Engineer: The target is a LuxR C-terminal-related transcriptional regulator from Streptomyces, possibly just one domain of it: MTTCLVWVAGTLVRIAGDVGDLRSAGALVGEAAAVLALVPPQPGRTAPPAPQPLTQCQLIVLHQLQQEVPLREIADGLYVSVNTVKSHVRAVYRKLGVSSRAEAVRRARVLGLV

The starting design is a 79-residue minibinder: SERERLTRLYEYIARKKGQIAAFAGSLARDYRRRDAAGDDSPANLARMGRLARVIRQLLRIIRLFERIMAQLAREIAAN

The predicted pose of the binder on its target:
Amino acid sequence: MTTCLVWVAGTLVRIAGDVGDLRSAGALVGEAAAVLALVPPQPGRTAPPAPQPLTQCQLIVLHQLQQEVPLREIADGLYVSVNTVKSHVRAVYRKLGVSSRAEAVRRARVLGLV
Amino acid sequence: SERERLTRLYEYIARKKGQIAAFAGSLARDYRRRDAAGDDSPANLARMGRLARVIRQLLRIIRLFERIMAQLAREIAAN
């Protein structure tokens, strides 16, 4: 959850730099601050707890794997090809050291990635 | 051109909105799963409360994106 929230805040700030009006930019920055306020404090932590770095796309795909829907539905919801989703799923399995969707979801929950 | 720039920005926001909506959807399913399991432990209830707060925030962001996209669409059409 934390890594995806940080990604959301970064996305808001990126868009705020590209909008042409101060009202929209201010609203986007305000929402970014509100998102970061939801990130829990992590005593003694200096880095994400993931065993290997997952990309933002891989973390989003990992969140979607919890749904028990076909990868095609995940791809449609993310506006990417099924092959792109499959590539991310293979990378997620490799980085988590798992060989099934159920194992990936279970390990992600143990590691706090979801 | 300004129209091309605005169109690319609109499309970028639409893609990010879709990704944020998918994230919110997965959190909502986690919330519903925990609720259906009937686990009333303090740890589970605290997790569900955090899920609800995050989901509400993500929905606010999605609505903000929709408003900005509507404004961009009007600006694009004015060209």

How does it sit?

Analyst: Two binder helices lie against the target. The first runs from target Asp18 past Ile15 and Trp7 to Met1. The second covers target Val8, Leu12, Leu28 and Leu38, with binder Gln57 and Arg60 meeting target Glu31. Every structure and binding outcome here is a computer prediction, not a measurement. Each round changes the binder, starting from the best design so far, the template.

Engineer: Binder Gln57 hydrogen-bonds to target Glu31 and rests on Ala34, Val35 and Leu38. Does Gln57Glu damage the interface?

Analyst: Yes, predicted binding suffers, so it is dropped. Glu57 still touches target Val35 and Leu38, but the hydrogen bond gives way to neighbouring negative charges, which probably repel.

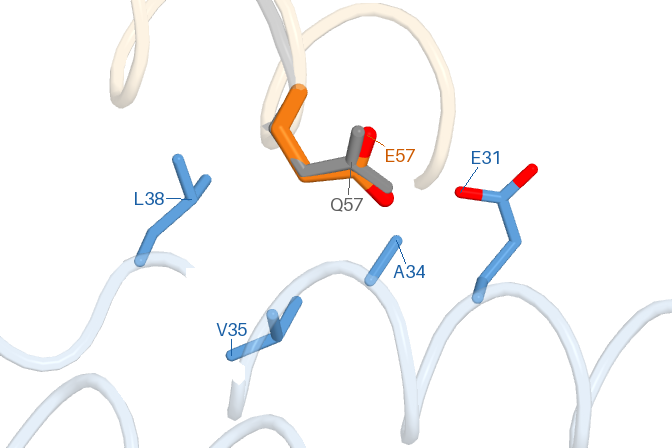
Gln57Glu near target Glu31, Ala34, Val35 and Leu38, with the old side chain gray, the new one orange and target residues blue. Here and below, any dashes link polar atoms that lie close in one sampled model; only those that persist from model to model count as bonds in the text.

Engineer: Binder Arg5 hydrogen-bonds to the backbone of target Asp18. Might Arg5Tyr bind more poorly?

Analyst: Yes, far poorer binding is expected, and the template stands. No reliable pose emerges. Arginine's long reach and hydrogen-bonding tip may help secure this end.

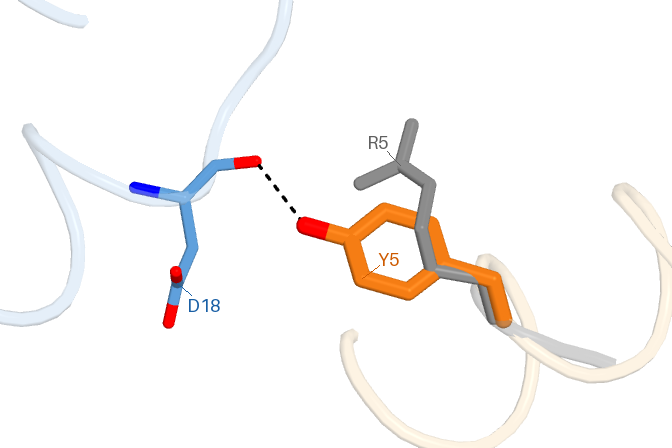
Arg5Tyr near target Asp18.

Engineer: Binder Ala22 makes a backbone hydrogen bond to target Gln64, and Ile68 touches target Ser24 and Leu28. Would Ala22Gln with Ile68Leu loosen the hold?

Analyst: Yes, the predicted hold loosens greatly, so neither stays. Gln22 keeps the bond and reaches target Gly77 and Leu78, but Leu68 loses Ser24, and binder Ile61 leaves target Glu31. Poorer packing along the second helix may matter, though either change could be responsible.

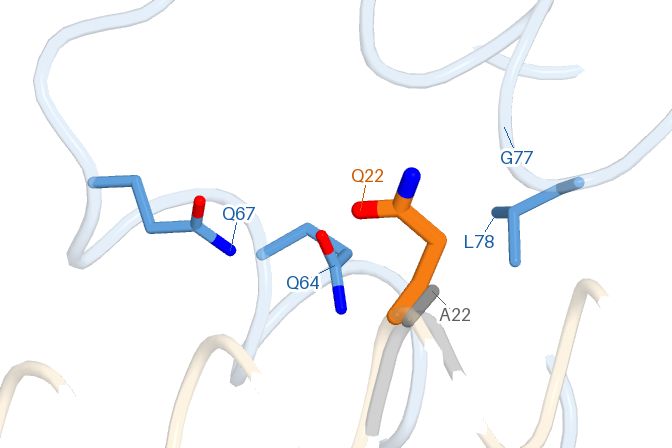
Ala22Gln with target Gln64, Gln67, Gly77 and Leu78.

Engineer: Binder Asp30 has no stable contact, and Arg33 sits near target Arg109. Give me a call on Asp30Glu with Arg33Glu: keep, cut, or indifferent?

Analyst: Keep; predicted binding improves, and both enter the template. Neither glutamate makes a lasting contact, while binder Phe23 gains target Gln56. Relief of repulsion between the arginines is plausible, but the changes are not separated.

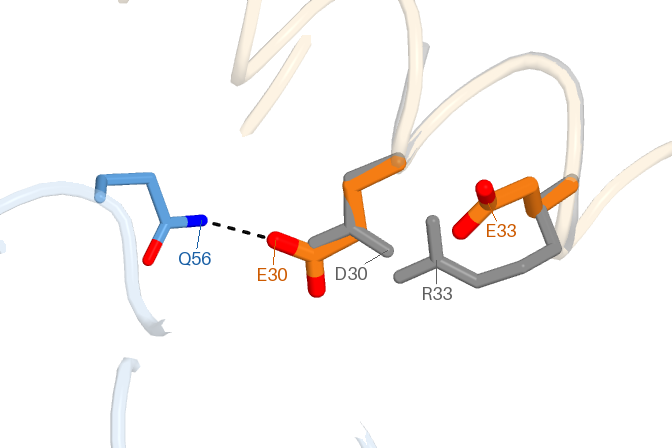
Asp30Glu and Arg33Glu, with target Gln56.

Engineer: Binder Phe23 lies against target Cys4, Leu5, Val8 and Gln56. Would Phe23Arg hurt the grip?

Analyst: Yes, it should weaken binding severely, so it is dropped. The model finds no dependable pose, probably because this largely nonpolar patch accommodates a charge badly.

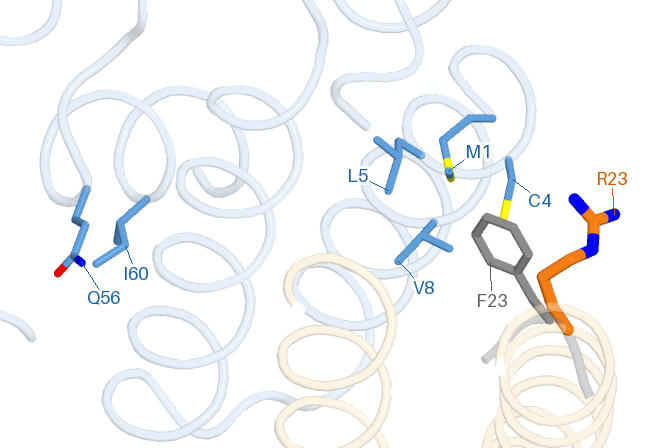
Phe23Arg among target Met1, Cys4, Leu5, Val8 and Gln56.

Engineer: Binder Arg34 has no stable contact, and Gln57 still bonds to target Glu31. Does Arg34Phe with Gln57Glu damage the interface?

Analyst: Yes, binding likely suffers, and neither is kept. Phe34 finds no partner, and Glu57 again faces the target's negative charge. Its earlier showing alone makes Gln57Glu the likelier cause.

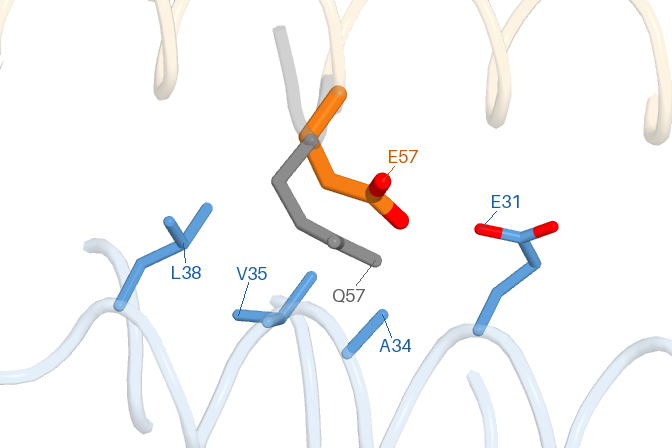
Gln57Glu beside target Glu31, Ala34, Val35 and Leu38.

Engineer: In this template, binder Arg5 only grazes target Asp18, while Leu64 rests on target Ala27 and Leu28. Might Arg5Lys with Leu64Ile bind more poorly?

Analyst: Yes, poorer binding is expected, so the template stands. Lys5 has no steady partner, and Ile64 trades its nonpolar neighbours for target Glu31. Either loss could explain it.

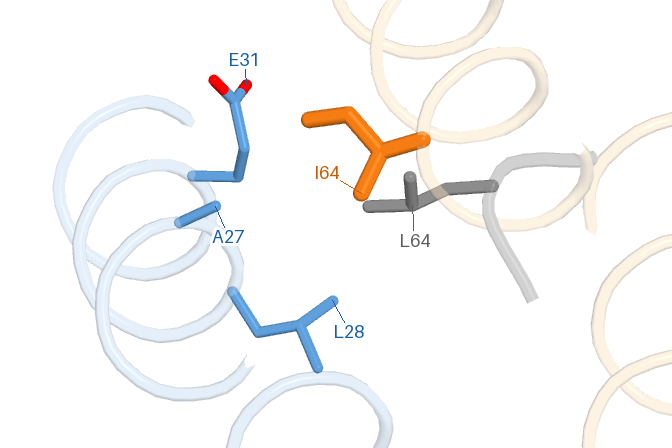
Leu64Ile near target Ala27, Leu28 and Glu31.

Engineer: Binder Arg50 just brushes target Leu38. Would you expect Arg50Tyr to loosen the hold?

Analyst: No, the predicted hold tightens, and Tyr50 joins the template. It lies against target Met1 and hydrogen-bonds to the backbone of Leu38. The pose shifts, with binder Gln57 regaining target Ala34 and binder Gln71 bonding to target Asp21. A ring with a hydroxyl seems to suit a site offering both nonpolar surface and exposed backbone.

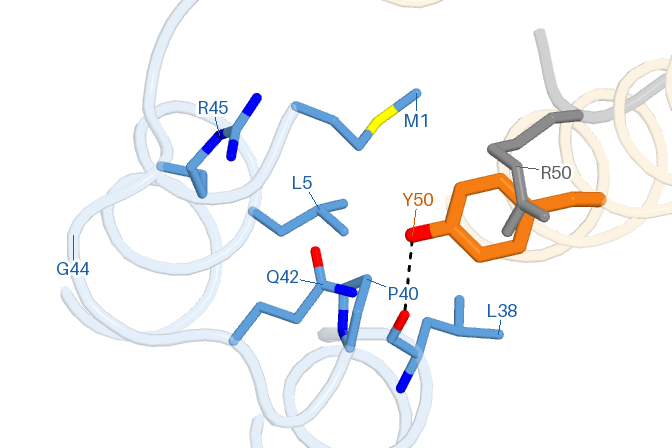
Arg50Tyr with target Met1, Leu5, Leu38 and Pro40.

Engineer: Binder Asp35 has no stable contact, and Ile61 touches target Leu12 and Glu31. Keep, cut, or indifferent on Asp35Glu with Ile61Val?

Analyst: Indifferent; predicted binding is flat, so neither is adopted. Glu35 has no partner, and Val61 retains only target Leu12. In the shifted pose, binder Leu64 picks up target Glu31, perhaps compensating.

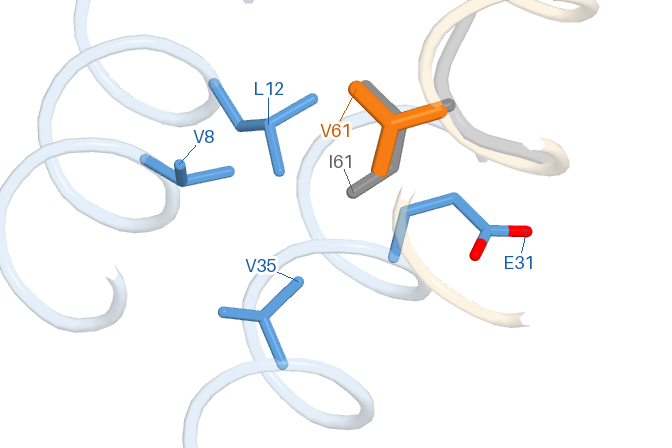
Ile61Val among target Val8, Leu12, Glu31 and Val35.

Engineer: Binder Val54 touches target Met1. Would Val54Phe hurt the grip?

Analyst: Yes, it should weaken binding sharply, so Val54 stays. The ring adds target Leu5 and Leu38, but the pose moves: binder Ile20 and Phe23 lose target Val8, and Phe23 also loses Leu5. The extra bulk probably wedges the first helix away.

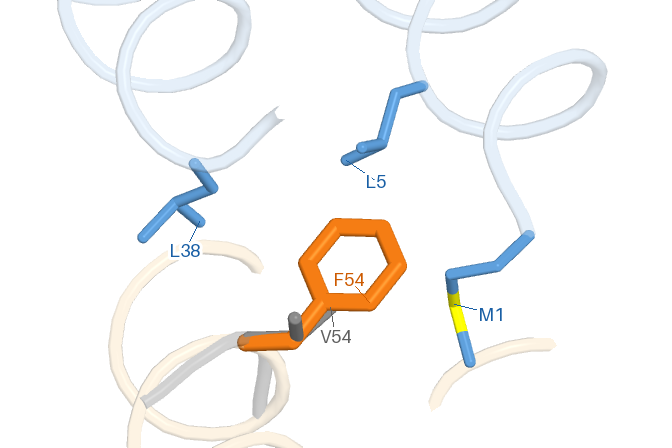
Val54Phe against target Met1, Leu5 and Leu38.

Engineer: Back to binder Ile61, on target Leu12 and Glu31. Does Ile61Val alone damage the interface?

Analyst: No, binding likely holds, though the template keeps isoleucine. The pose shifts and binder Gln71 loses its bond, but Val61 retains target Leu12, which may be the contact that matters.

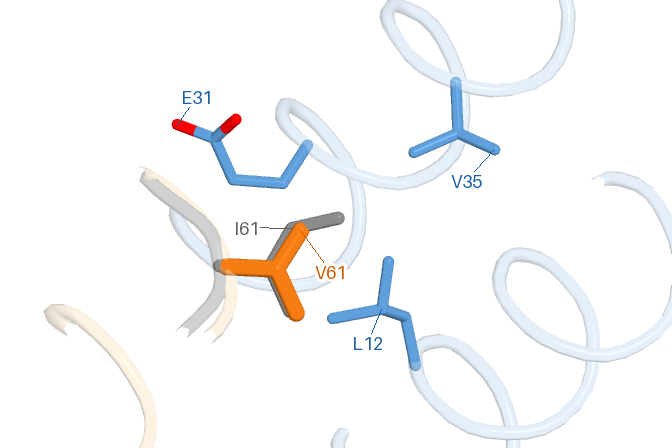
Ile61Val beside target Leu12, Glu31 and Val35.

Engineer: Binder Tyr12 lies on target Arg14 and Ile15, and Gln71 bonds to target Asp21. Might Tyr12Ser with Gln71Glu bind more poorly?

Analyst: No; binding should be similar, and the template stands. The pose shifts and Ser12 makes no lasting contact. Glu71 sits near the like-charged target Asp21 but hydrogen-bonds to Ser24. Both positions may be forgiving, or the effects may cancel.

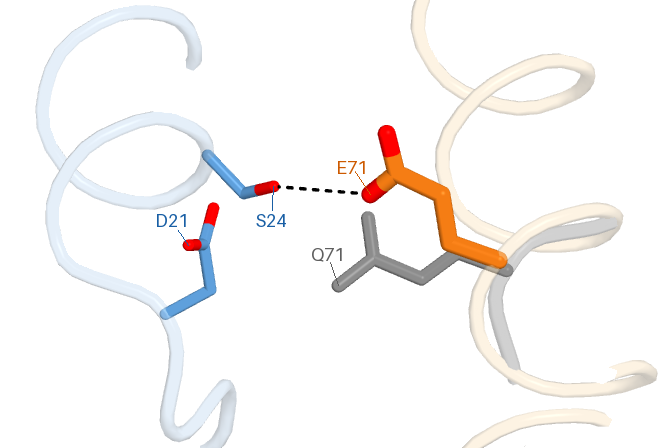
Gln71Glu near target Asp21 and Ser24.

Engineer: Binder Arg47 grazes target Met1. Would Arg47Met loosen the hold?

Analyst: No, the predicted hold is about unchanged, so it is not adopted. Met47 has no steady partner, and the shifted pose lacks binder Gln71's bond. Position 47 probably contributes little.

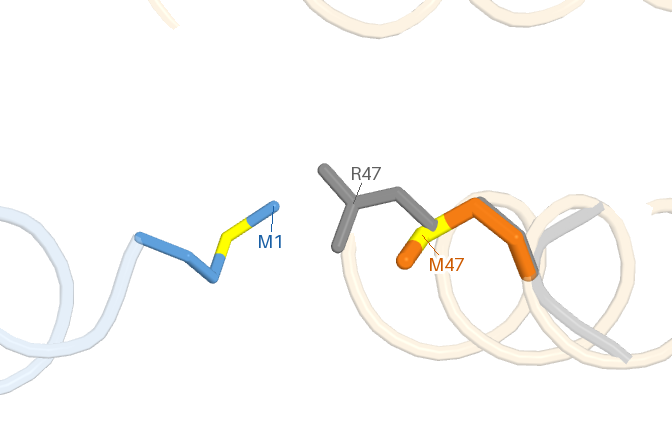
Arg47Met near target Met1.

Engineer: Binder Phe23 now covers target Met1, Cys4, Leu5 and Val8. Your call on Phe23Leu?

Analyst: Indifferent; modelled binding is flat, and Phe23 stays. In a shifted pose, Leu23 touches target Cys4 and Gln56, and binder Ser26 bonds to that glutamine. Given arginine's result, nonpolar character seems more important than the ring.

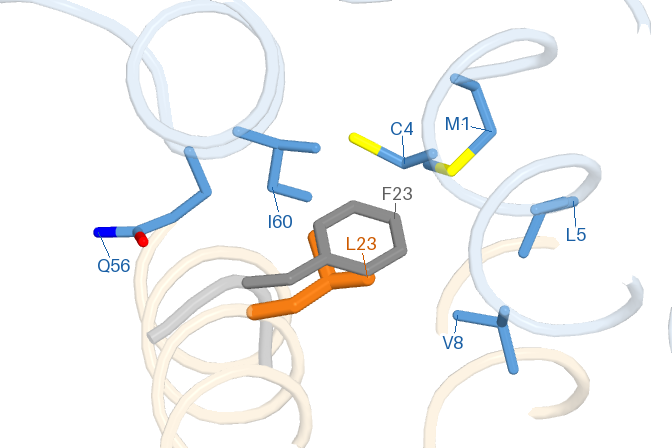
Phe23Leu among target Met1, Cys4, Leu5, Val8 and Gln56.

Engineer: Binder Glu30 has no stable contact, and Leu58 rests on target Val8. Would Glu30Lys with Leu58Lys hurt the grip?

Analyst: Yes, it should weaken binding drastically, and both are dropped. No trustworthy pose appears. Burying lysine against target Val8 is the natural suspect, but the charge reversal could contribute.

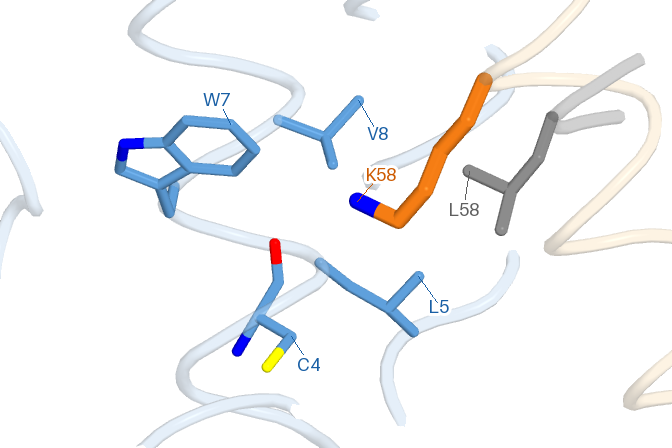
Leu58Lys laid onto the earlier pose, near target Cys4, Leu5, Trp7 and Val8.

Engineer: With binder Ile61 still on target Leu12 and Glu31, does Ile61Met damage the interface?

Analyst: Yes, binding likely suffers badly, so Ile61 stays. Methionine keeps both contacts and adds target Val8 and Val35, yet the pose shifts. Since valine is tolerated, the site probably prefers a compact, branched side chain.

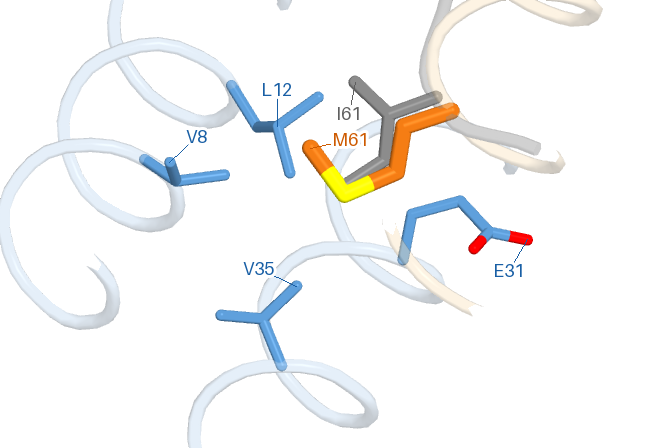
Ile61Met among target Val8, Leu12, Glu31 and Val35.

Engineer: Binder Ile13 touches target Ile15. Might Ile13Tyr bind more poorly?

Analyst: Yes, much poorer binding is expected, and it is dropped. Tyr13 still meets target Ile15, but the pose moves, taking binder Arg5 off target Asp18 and binder Leu9 off Asp18 and Val19. The larger ring probably lifts this end of the helix.

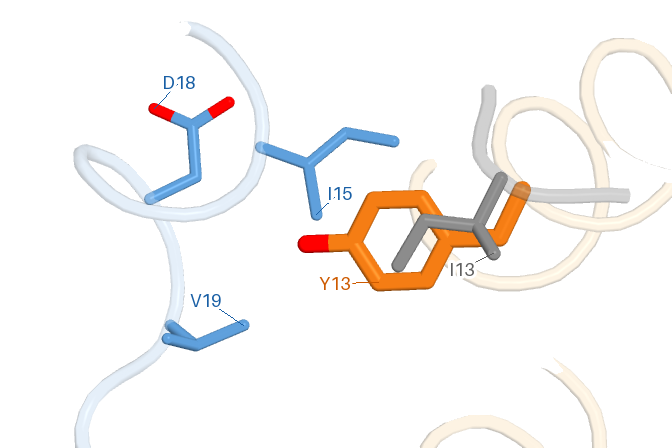
Ile13Tyr near target Ile15, Asp18 and Val19.

Engineer: Binder Lys16 lies along target Trp7 and Thr11, and Asn79 has no stable contact. Would Lys16Arg with Asn79Gln loosen the hold?

Analyst: No, the predicted hold is much the same, and neither is adopted. Arg16 approaches the like-charged target Arg14, binder Tyr12 loses that residue as the pose shifts, and Gln79 has no partner. Preserved packing on target Trp7 and Thr11 may be enough.

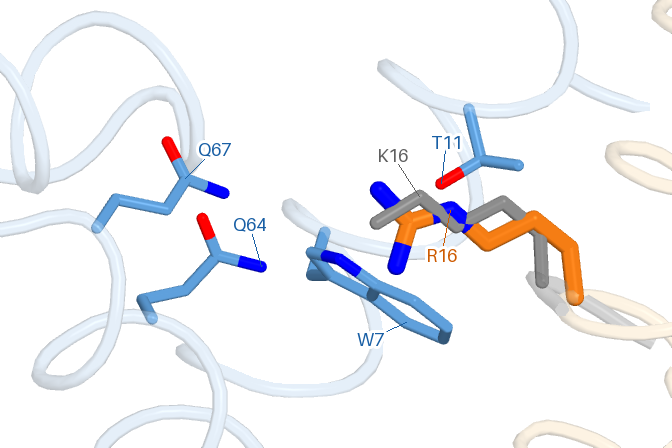
Lys16Arg with target Trp7, Thr11, Gln64 and Gln67.

Engineer: Which design comes out best?

Analyst: The one carrying Asp30Glu, Arg33Glu and Arg50Tyr, with a confidently modelled interface and far better predicted binding than the start: SERERLTRLYEYIARKKGQIAAFAGSLAREYRERDAAGDDSPANLARMGYLARVIRQLLRIIRLFERIMAQLAREIAAN

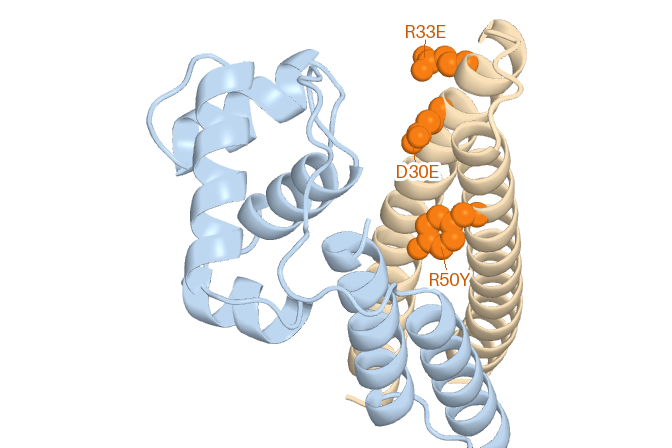
The final complex, with the target pale blue, the binder pale orange and the changed side chains as orange spheres.

Engineer: So what does this target want from a binder?

Analyst: The predictions favor a closely fitted nonpolar core with polar anchors around it. On the binder, that means isoleucine at 13, phenylalanine or leucine at 23, valine at 54, and isoleucine or valine at 61. Leu58, Leu64 and Ile68 look worth keeping, though they change only in pairs with other positions. Around the core, they favor Arg5 by target Asp18, Tyr50 by target Met1 and Leu38, a neutral Gln57 facing target Glu31, and the glutamate pair at binder 30 and 33.

They disfavor charge on the nonpolar patch around target Val8, an acid facing target Glu31, and bulkier or longer side chains at binder 13, 54 and 61. Such a side chain can touch more of the target while displacing the binder, and predicted binding falls.